# Side-chain edits in a nanobody designed against sporulation protein YqfC

The target was sporulation protein YqfC from a Clostridiales bacterium.

Target sequence: MFDKIKNLQIFTTGKELRDRVNEHWIQIEGRRKLVLENCKKVLYCDDNEVRLQSDFVVKITGTSLELKSLCNDYMAVVGYIRQIEFES

Starting nanobody, numbered sequentially along the chain: QVQLVESGGGSVQAGGSLRLSCAASGNIKHILMMGWFRQAPGKEREGVAALILVLGRTYYADSVKGRFTVSLDNAKNTVYLQMNSLKPEDTALYYCAAAVNFDLDKPLSPDEYDYWGQGTQVTVSA

Predicted structure:
């Protein structure tokens, strides 16, 4: 039933690999959690907005946002995410 | 504006303890990290301890690890530096500092901090 979806994912894998060589990874788990690879700086953090920097700047807005360190290389934002915006 | 006011400094004999306090007031909502620094006469200001408020993570200079502890009383907007097993080498003017953004690799760098207190003197006699 979902064999076409698997084939489409394989077809785009090469593009994703190229993008990962140039930029660090982001994982989004529903609208409740965002994980940023290689977070270098925390530029802003309150319960409605978090701005993080890896090789790019990501701005997360929502409510009840909290910043958590998962391990040395991964920073997480948890809460109710409304908007994710990339700023250069 | 953020104001930082240190207190708790004084004179103590070697082996003694002191607790420094840093009360923060003003527009403190966006402070993400607090640090303790010290400067002895004729020396450069050096990082002693830092607390990343949004993560609850602490950092210490090697010279104070195991002897000094930084903590937070969020209800009082006050950061403490508990200094145990004090040595004459700990004699310095101690400063509190606050940062509204920070580099995760540089918590003890003075350049990361935006606001500074006036300092409180700690003197440790042999």
């Amino acid at each position: 039933m979902f064999d076409k979806i698997k084939n489409l994912q394989i077809f785009t894998t090469g593009k994703e690999l190229r993008d990962r060589v140039n930029e660090h990874w982001i994982q989004i788990e529903g609208r409740r959690k965002l994980v940023l690879e290689n977070c270098k700086k925390v530029l802003y953090c309150d319960d409605n907005e978090v701005r993080l920097q890896s090789d790019f700047v990501v701005k997360i807005t929502g409510t009840s946002l909290e910043l958590k360190s998962l391990c040395n290389d991964y920073m997480a934002v948890v809460g109710y995410i409304r908007q994710i915006e990339f700023e250069s | 504006q953020v104001q930082l006011v240190e207190s708790g400094g004084g004179s103590v004999q070697a082996g003694g303890s002191l607790r420094l306090s840093c009360a923060a007031s003003g527009n403190i909502k966006h402070i993400l990290m607090m640090g303790w620094f010290r400067q002895a006469p004729g020396k450069e200001r050096e990082g002693v301890a830092a607390l990343i408020l949004v993560l609850g993570r602490t950092y210490y200079a090697d010279s104070v690890k195991g002897r000094f502890t930084v903590s937070l009383d969020n209800a009082k907007n006050t950061v403490y530096l508990q200094m145990n097993s004090l040595k004459p080498e700990d004699t310095a003017l101690y400063y509190c500092a606050a940062a509204v953004n920070f580099d995760l690799d540089k918590p003890l760098s003075p350049d990361e901090y935006d606001y500074w207190g006036q300092g409180t003197q700690v003197t440790v006699s042999a």

All structures and binding effects described here were inferred by computation, not observed.

## 1. Arg57→Tyr/Leu104→Gly

Following Arg57→Tyr/Leu104→Gly, the binder was predicted to bind far less tightly than the starting design, and it could not be placed reliably. In CDR2, Arg57 had hydrogen-bonded to the target's Ser69. In CDR3, Leu104 had rested against target residues Cys39, Lys40 and Met75, forming a backbone hydrogen bond with Lys40. Glycine removes that side chain and loosens the backbone, which may have destabilized the contact.

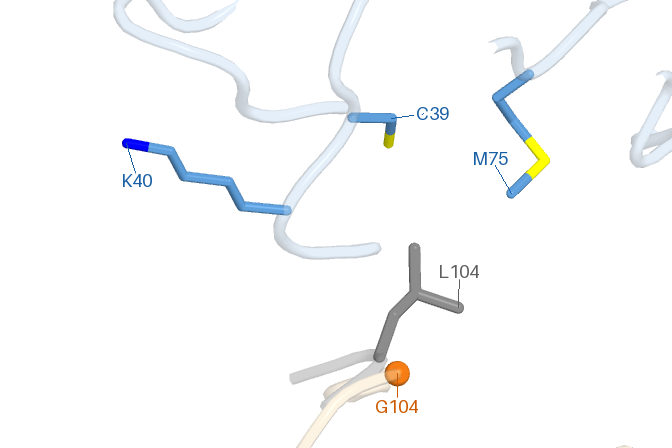
Leu104→Gly laid onto the earlier pose near Cys39, Lys40 and Met75, with the old side chain gray, the new residue orange and the target's residues blue. In every panel, a dashed line is a polar contact in that particular model; the discussion ignores those that don't recur across predictions.

## 2. Val54→Ser/Leu104→Gly

For predicted binding, Val54→Ser/Leu104→Gly was strongly detrimental, again leaving no credible complex. Val54, in CDR2, had lain against the target's Cys45, and serine offers less nonpolar surface. Glycine at 104 was common to both losses, although it was never tested alone.

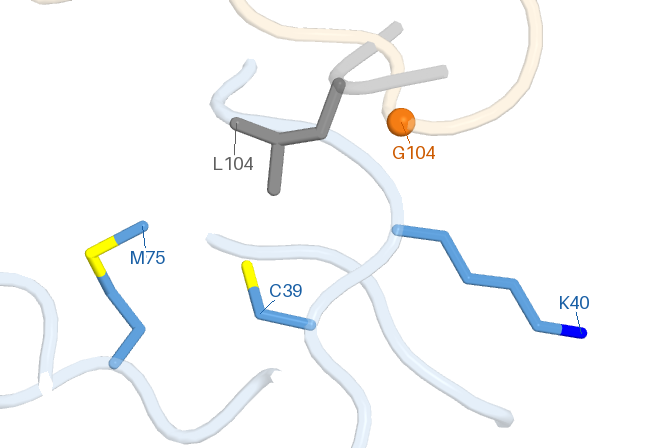
Leu104→Gly beside the target's Cys39, Lys40 and Met75.

## 3. Leu32→Gln/Arg57→Leu

Once Leu32→Gln/Arg57→Leu was introduced, the nanobody became a much weaker predicted binder with an uncertain position. Leu32, in CDR1, had covered the target's Val42, Tyr44 and Cys45, a largely nonpolar patch that probably suits an amide poorly. Leucine at 57 could not supply a side-chain hydrogen bond to the target's Ser69.

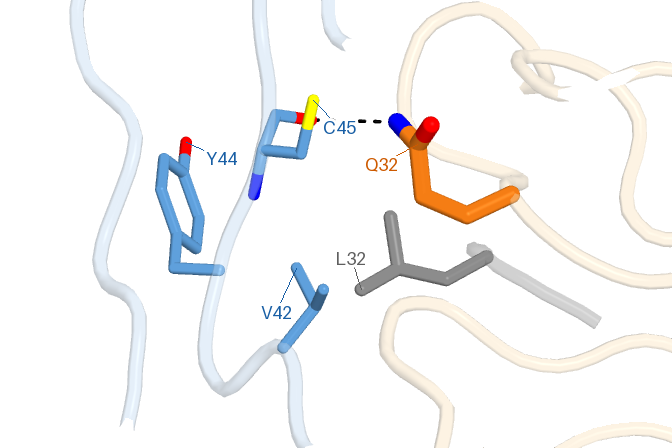
Leu32→Gln beside the target's Val42, Tyr44 and Cys45.

## 4. Val54→Phe/Leu55→Gln

Following Val54→Phe/Leu55→Gln, the target was expected to be bound far worse than by the running best, and no dependable arrangement emerged. Leu55, in CDR2, had nestled among the target's Leu67, Lys68, Ser69 and Met75, where burying a polar group could be costly. The ring at 54 may also have crowded the target's Cys45.

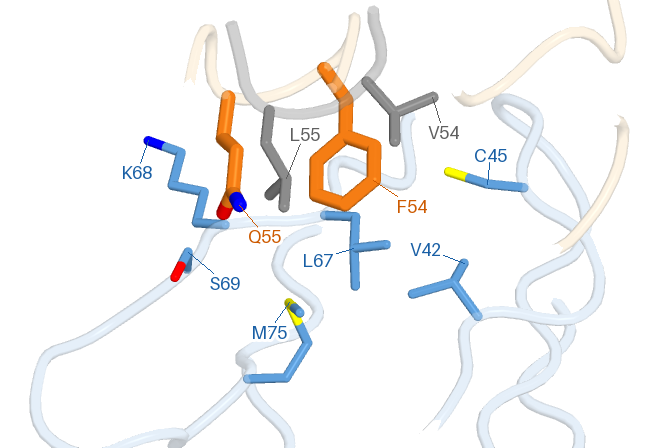
Val54→Phe/Leu55→Gln with the target's Val42, Cys45, Leu67, Lys68, Ser69 and Met75.

## 5. Phe102→Gln/Leu104→Phe

Variant Phe102→Gln/Leu104→Phe showed a large loss in computed affinity and had no well-defined binding mode. Phe102, in CDR3, had met the target's Val42 through both nonpolar contact and a backbone hydrogen bond. Glutamine could keep the bond in principle but is a poorer partner for valine. Its effect could not be separated from the enlargement at 104.

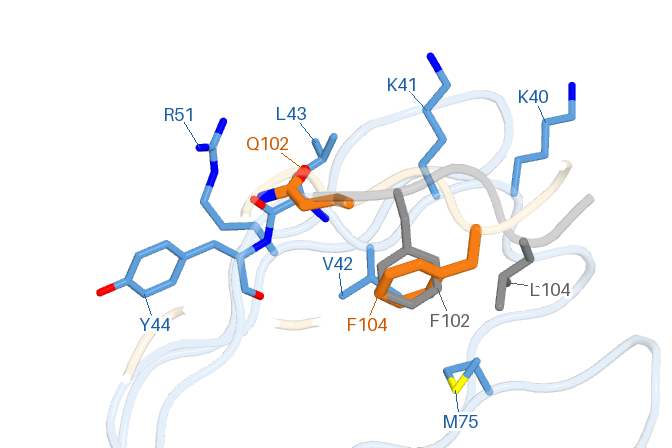
Phe102→Gln/Leu104→Phe laid onto the earlier pose, with the target's Lys40 to Tyr44, Arg51 and Met75.

## 6. His30→Arg/Phe102→Ile

With His30→Arg/Phe102→Ile, predicted affinity was raised, and this variant became the running best. Ile102 kept both interactions with the target's Val42, and its β-branched side chain may favor strand-like pairing. The binder's Asn101 exchanged packing against the target's Leu43 for a hydrogen bond to its backbone.

However, His30 in CDR1 had touched and hydrogen-bonded to the target's Tyr44, whereas Arg30 found no stable partner. Leu32 also lost the target's Cys45, and Leu104 its Met75. The contacts therefore explained the gain only in part, and neither edit could be credited alone.

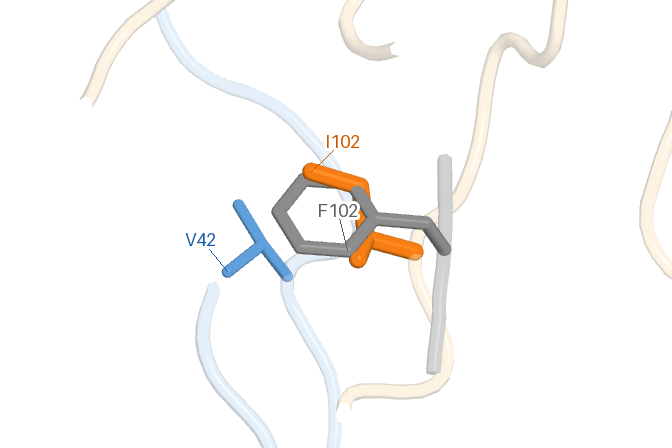
Phe102→Ile beside the target's Val42.

## 7. Leu32→Phe/Ile102→Gln

Following Leu32→Phe/Ile102→Gln, the binder was predicted to bind far less tightly than the new running best and could not be positioned with confidence. Both original residues had contacted the target's Val42, with Leu32 also reaching its Tyr44. A bulkier ring and a polar amide may each have disturbed this shared patch.

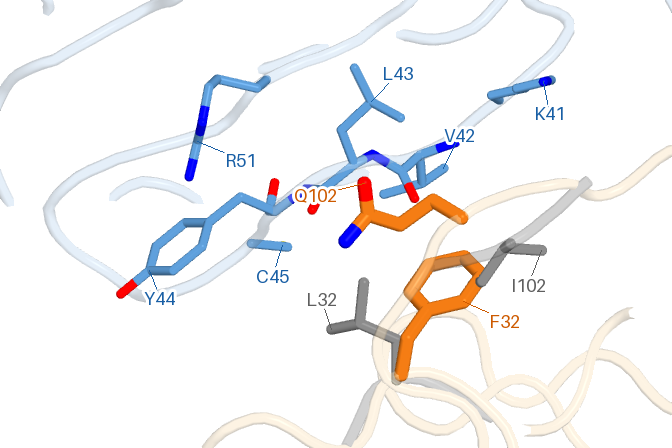
Leu32→Phe/Ile102→Gln laid onto the earlier pose, with the target's Lys41 to Cys45 and Arg51.

## 8. Ile102→Phe/Leu104→Asp

For modelled binding, Ile102→Phe/Leu104→Asp was severely detrimental, yielding no reliable complex. Phenylalanine at 102 had been accommodated in the starting design, so aspartate was the likelier cause. Despite the nearby target lysines, Leu104's contact with the target's Cys39 and Lys40 apparently called for nonpolar bulk more than negative charge.

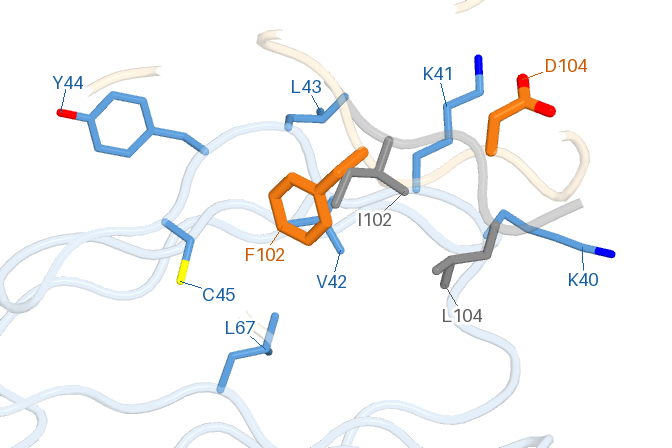
Ile102→Phe/Leu104→Asp laid onto the earlier pose, with the target's Lys40 to Cys45 and Leu67.

## 9. Ile102→Pro/Asp105→Glu

Once Ile102→Pro/Asp105→Glu was introduced, the nanobody became a far weaker predicted binder without a settled placement. Proline lacks an amide hydrogen and constrains the chain, so it plausibly disrupted backbone pairing with the target's Val42. Asp105, in CDR3, had only grazed the target's Lys40, and its edit preserved the charge.

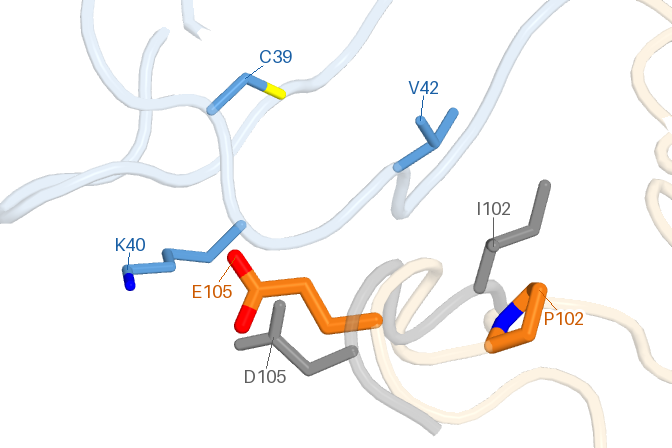
Ile102→Pro/Asp105→Glu laid onto the earlier pose, with the target's Cys39, Lys40 and Val42.

## 10. Ile102→Asp/Asp105→Glu

Following Ile102→Asp/Asp105→Glu, the target was expected to be bound much worse than by the running best, and the docking was again uncertain. A carboxylate is a poor substitute for isoleucine against the target's Val42. Because Glu105 accompanied both this loss and the previous one, it could not be cleared of a role.

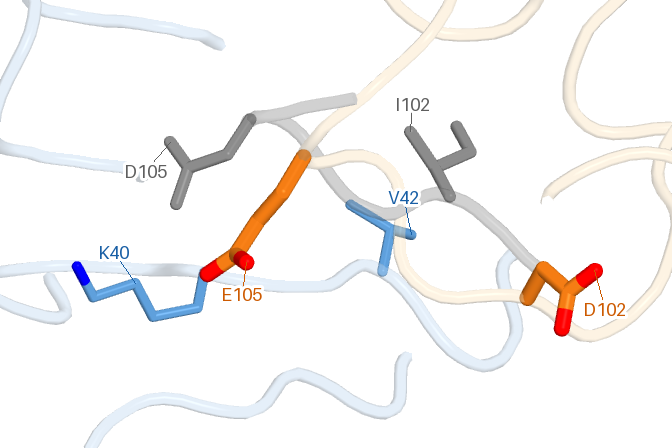
Ile102→Asp/Asp105→Glu laid onto the earlier pose, with the target's Lys40 and Val42.

## 11. Asn101→Glu/Leu104→Phe

Variant Asn101→Glu/Leu104→Phe showed a gain in computed affinity and became the running best. Phe104 retained leucine's contacts and its backbone bond to the target's Lys40, while also reaching target residues Lys41, Val42 and Met75. Glu101 leaned against the target's Leu43 instead of bonding to its backbone, and Leu32 regained the target's Cys45.

The ring's wider coverage was a plausible source of the gain, though it was not isolated. Its success here suggested that Gln102 had been the liability in variant 5.

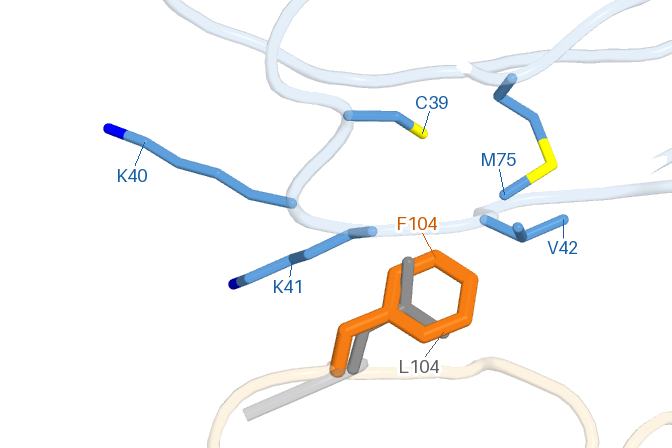
Leu104→Phe among the target's Cys39, Lys40, Lys41, Val42 and Met75.

## 12. Arg30→Lys/Asp103→Pro

With Arg30→Lys/Asp103→Pro, predicted affinity was sharply lowered. In the running best, Arg30 had settled against the target's Tyr44, but lysine made no lasting contact. Asp103 had lain along the target's Lys41, whereas proline only brushed that residue and Lys40, and may have strained the backbone between binder positions 102 and 104. New salt bridges from the binder's Glu101 and Glu112 to the target's Lys41 did not compensate.

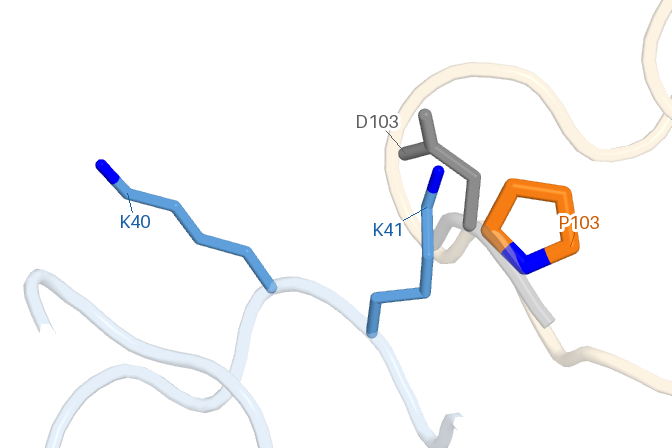
Asp103→Pro beside the target's Lys40 and Lys41.

## 13. Leu55→Ile/Glu101→Ile

Following Leu55→Ile/Glu101→Ile, the binder was predicted to bind about as tightly as the running best, which was retained. Ile55 kept the target's Leu67, Lys68 and Ser69 but lost its Met75, while Ile101 still touched the target's Leu43. Unless the effects cancelled, position 55 tolerated a similar aliphatic group and position 101 did not require a charge.

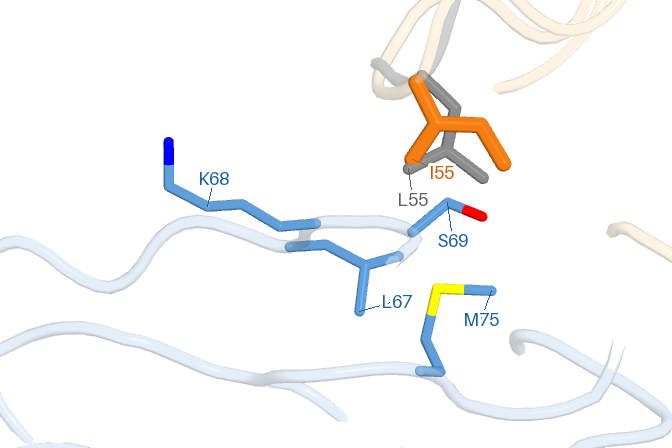
Leu55→Ile with the target's Leu67, Lys68, Ser69 and Met75.

## 14. Leu32→Gly/Leu55→Gly

For predicted binding, Leu32→Gly/Leu55→Gly was highly detrimental. Position 32 lost the target's Val42 and Cys45, and position 55 kept only a glancing contact with the target's Ser69. Arg57's hydrogen bond and Phe104's contact with the target's Lys41 also disappeared, although Val54 reached the target's Lys68. The two leucines together appeared to help seat the wider interface.

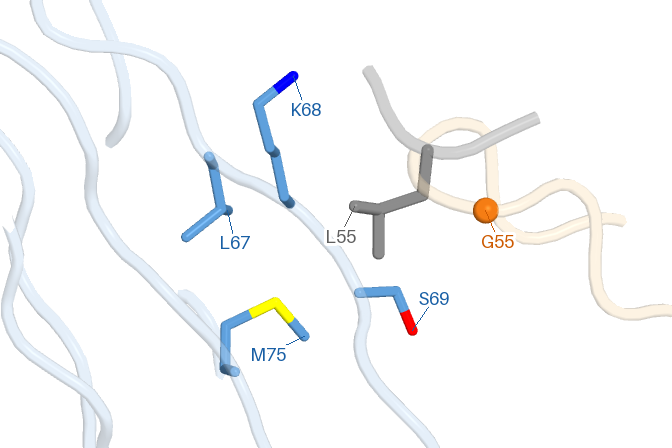
Leu55→Gly with the target's Leu67, Lys68, Ser69 and Met75.

## 15. Val54→Leu/Val100→Ser

Once Val54→Leu/Val100→Ser was introduced, the nanobody became a weaker predicted binder. Val54 had only skimmed the target's Leu67, whereas leucine lay against the target's Cys45. Position 100, in CDR3, remained marginally in touch with the target's Leu43. These contacts did not account for the decline.

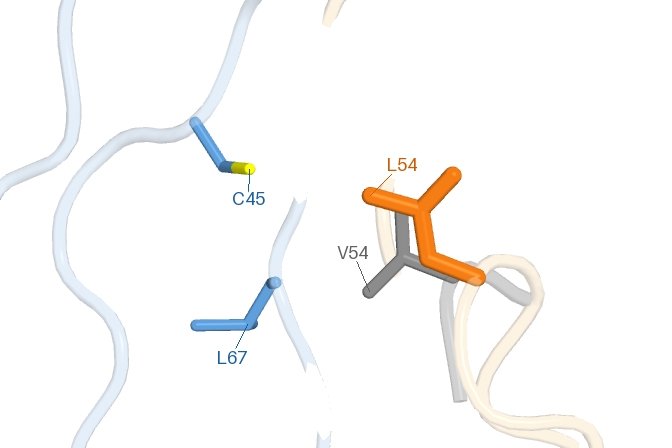
Val54→Leu with the target's Cys45 and Leu67.

## 16. Leu55→Asn/Ile102→Tyr

Following Leu55→Asn/Ile102→Tyr, the target was expected to be bound far worse than by the running best, with no trustworthy geometry. Asparagine, like glutamine earlier, put an amide where leucine had met the target's Leu67 and Met75. Tyrosine added bulk and a hydroxyl opposite the target's Val42, though the earlier fit of phenylalanine argued against blaming the ring alone.

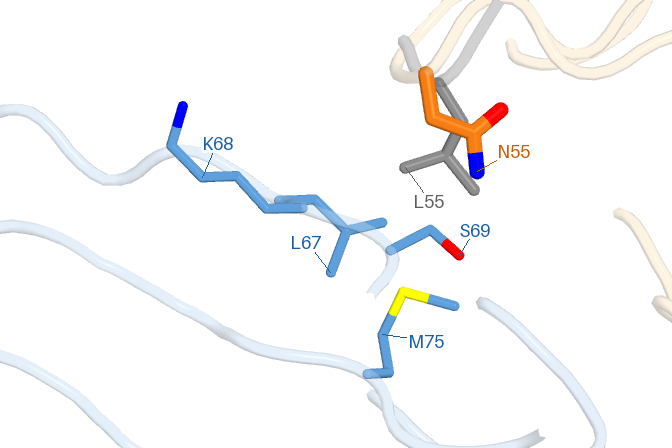
Leu55→Asn laid onto the earlier pose, with the target's Leu67, Lys68, Ser69 and Met75.

## 17. Arg30→Thr/Glu101→Leu

Variant Arg30→Thr/Glu101→Leu showed a large loss in computed affinity. Leu101 preserved contact with the target's Leu43, but Thr30 did not hold the target's Tyr44. As isoleucine had been tolerated at 101, position 30 was the likelier cause, although variant 6 had improved without a steady contact there.

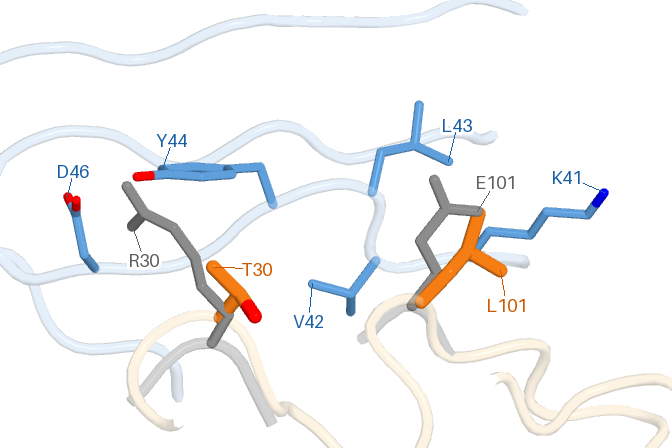
Arg30→Thr/Glu101→Leu with the target's Lys41 to Tyr44 and Asp46.

## 18. Val54→Thr/Ile102→Val

With Val54→Thr/Ile102→Val, predicted affinity was neither appreciably raised nor lowered, and the running best stood. Thr54 touched the target's Cys45, while Val102 kept both the packing and the backbone bond with the target's Val42. Each edit preserved β-branching, which may explain the tolerance.

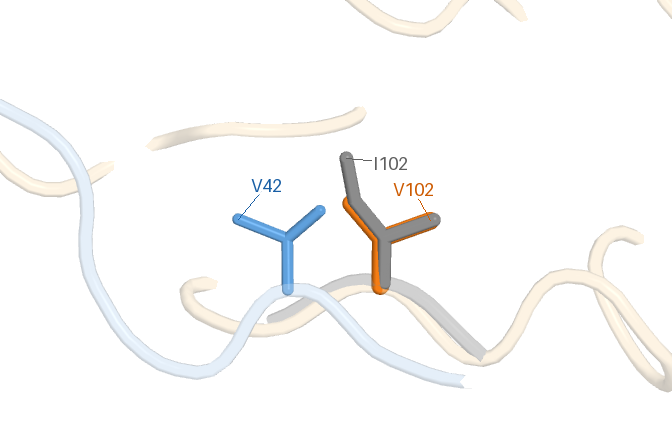
Ile102→Val beside the target's Val42.

## The final design and the target's preferences

The best design was variant 11, carrying His30→Arg/Asn101→Glu/Phe102→Ile/Leu104→Phe. It was predicted to bind far better than the starting nanobody, with moderate confidence in its modelled interface.

Final sequence: QVQLVESGGGSVQAGGSLRLSCAASGNIKRILMMGWFRQAPGKEREGVAALILVLGRTYYADSVKGRFTVSLDNAKNTVYLQMNSLKPEDTALYYCAAAVEIDFDKPLSPDEYDYWGQGTQVTVSA

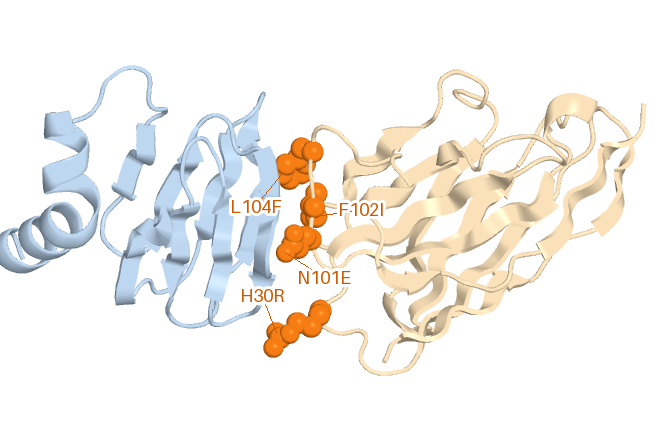
The final complex, with the target pale blue, the binder pale orange and side chains that differ from the start as orange spheres.

The predictions favored a binder whose CDR3 paired with the target strand at Lys40 and Val42, through backbone hydrogen bonds from positions 104 and 102. Position 102 suited a nonpolar residue, particularly isoleucine or valine, and position 104 a large hydrophobic one, with phenylalanine covering the most target residues. On either side, the predictions favored leucine at 32, against the target's Val42 and Cys45, and leucine or isoleucine at 55, against its Leu67 to Ser69.

In support, the binder's Arg30 met the target's Tyr44, Arg57 its Ser69 and Asp103 its Lys41, and all three appeared worth keeping. Position 101 accepted glutamate or isoleucine, and position 54 valine or threonine.

Although paired edits left individual effects uncertain, the predictions disfavored glycine or polar side chains at 32, 55 and 104, and glutamine or aspartate at 102. They also argued against proline at 102 or 103, and against trading close packing for salt bridges.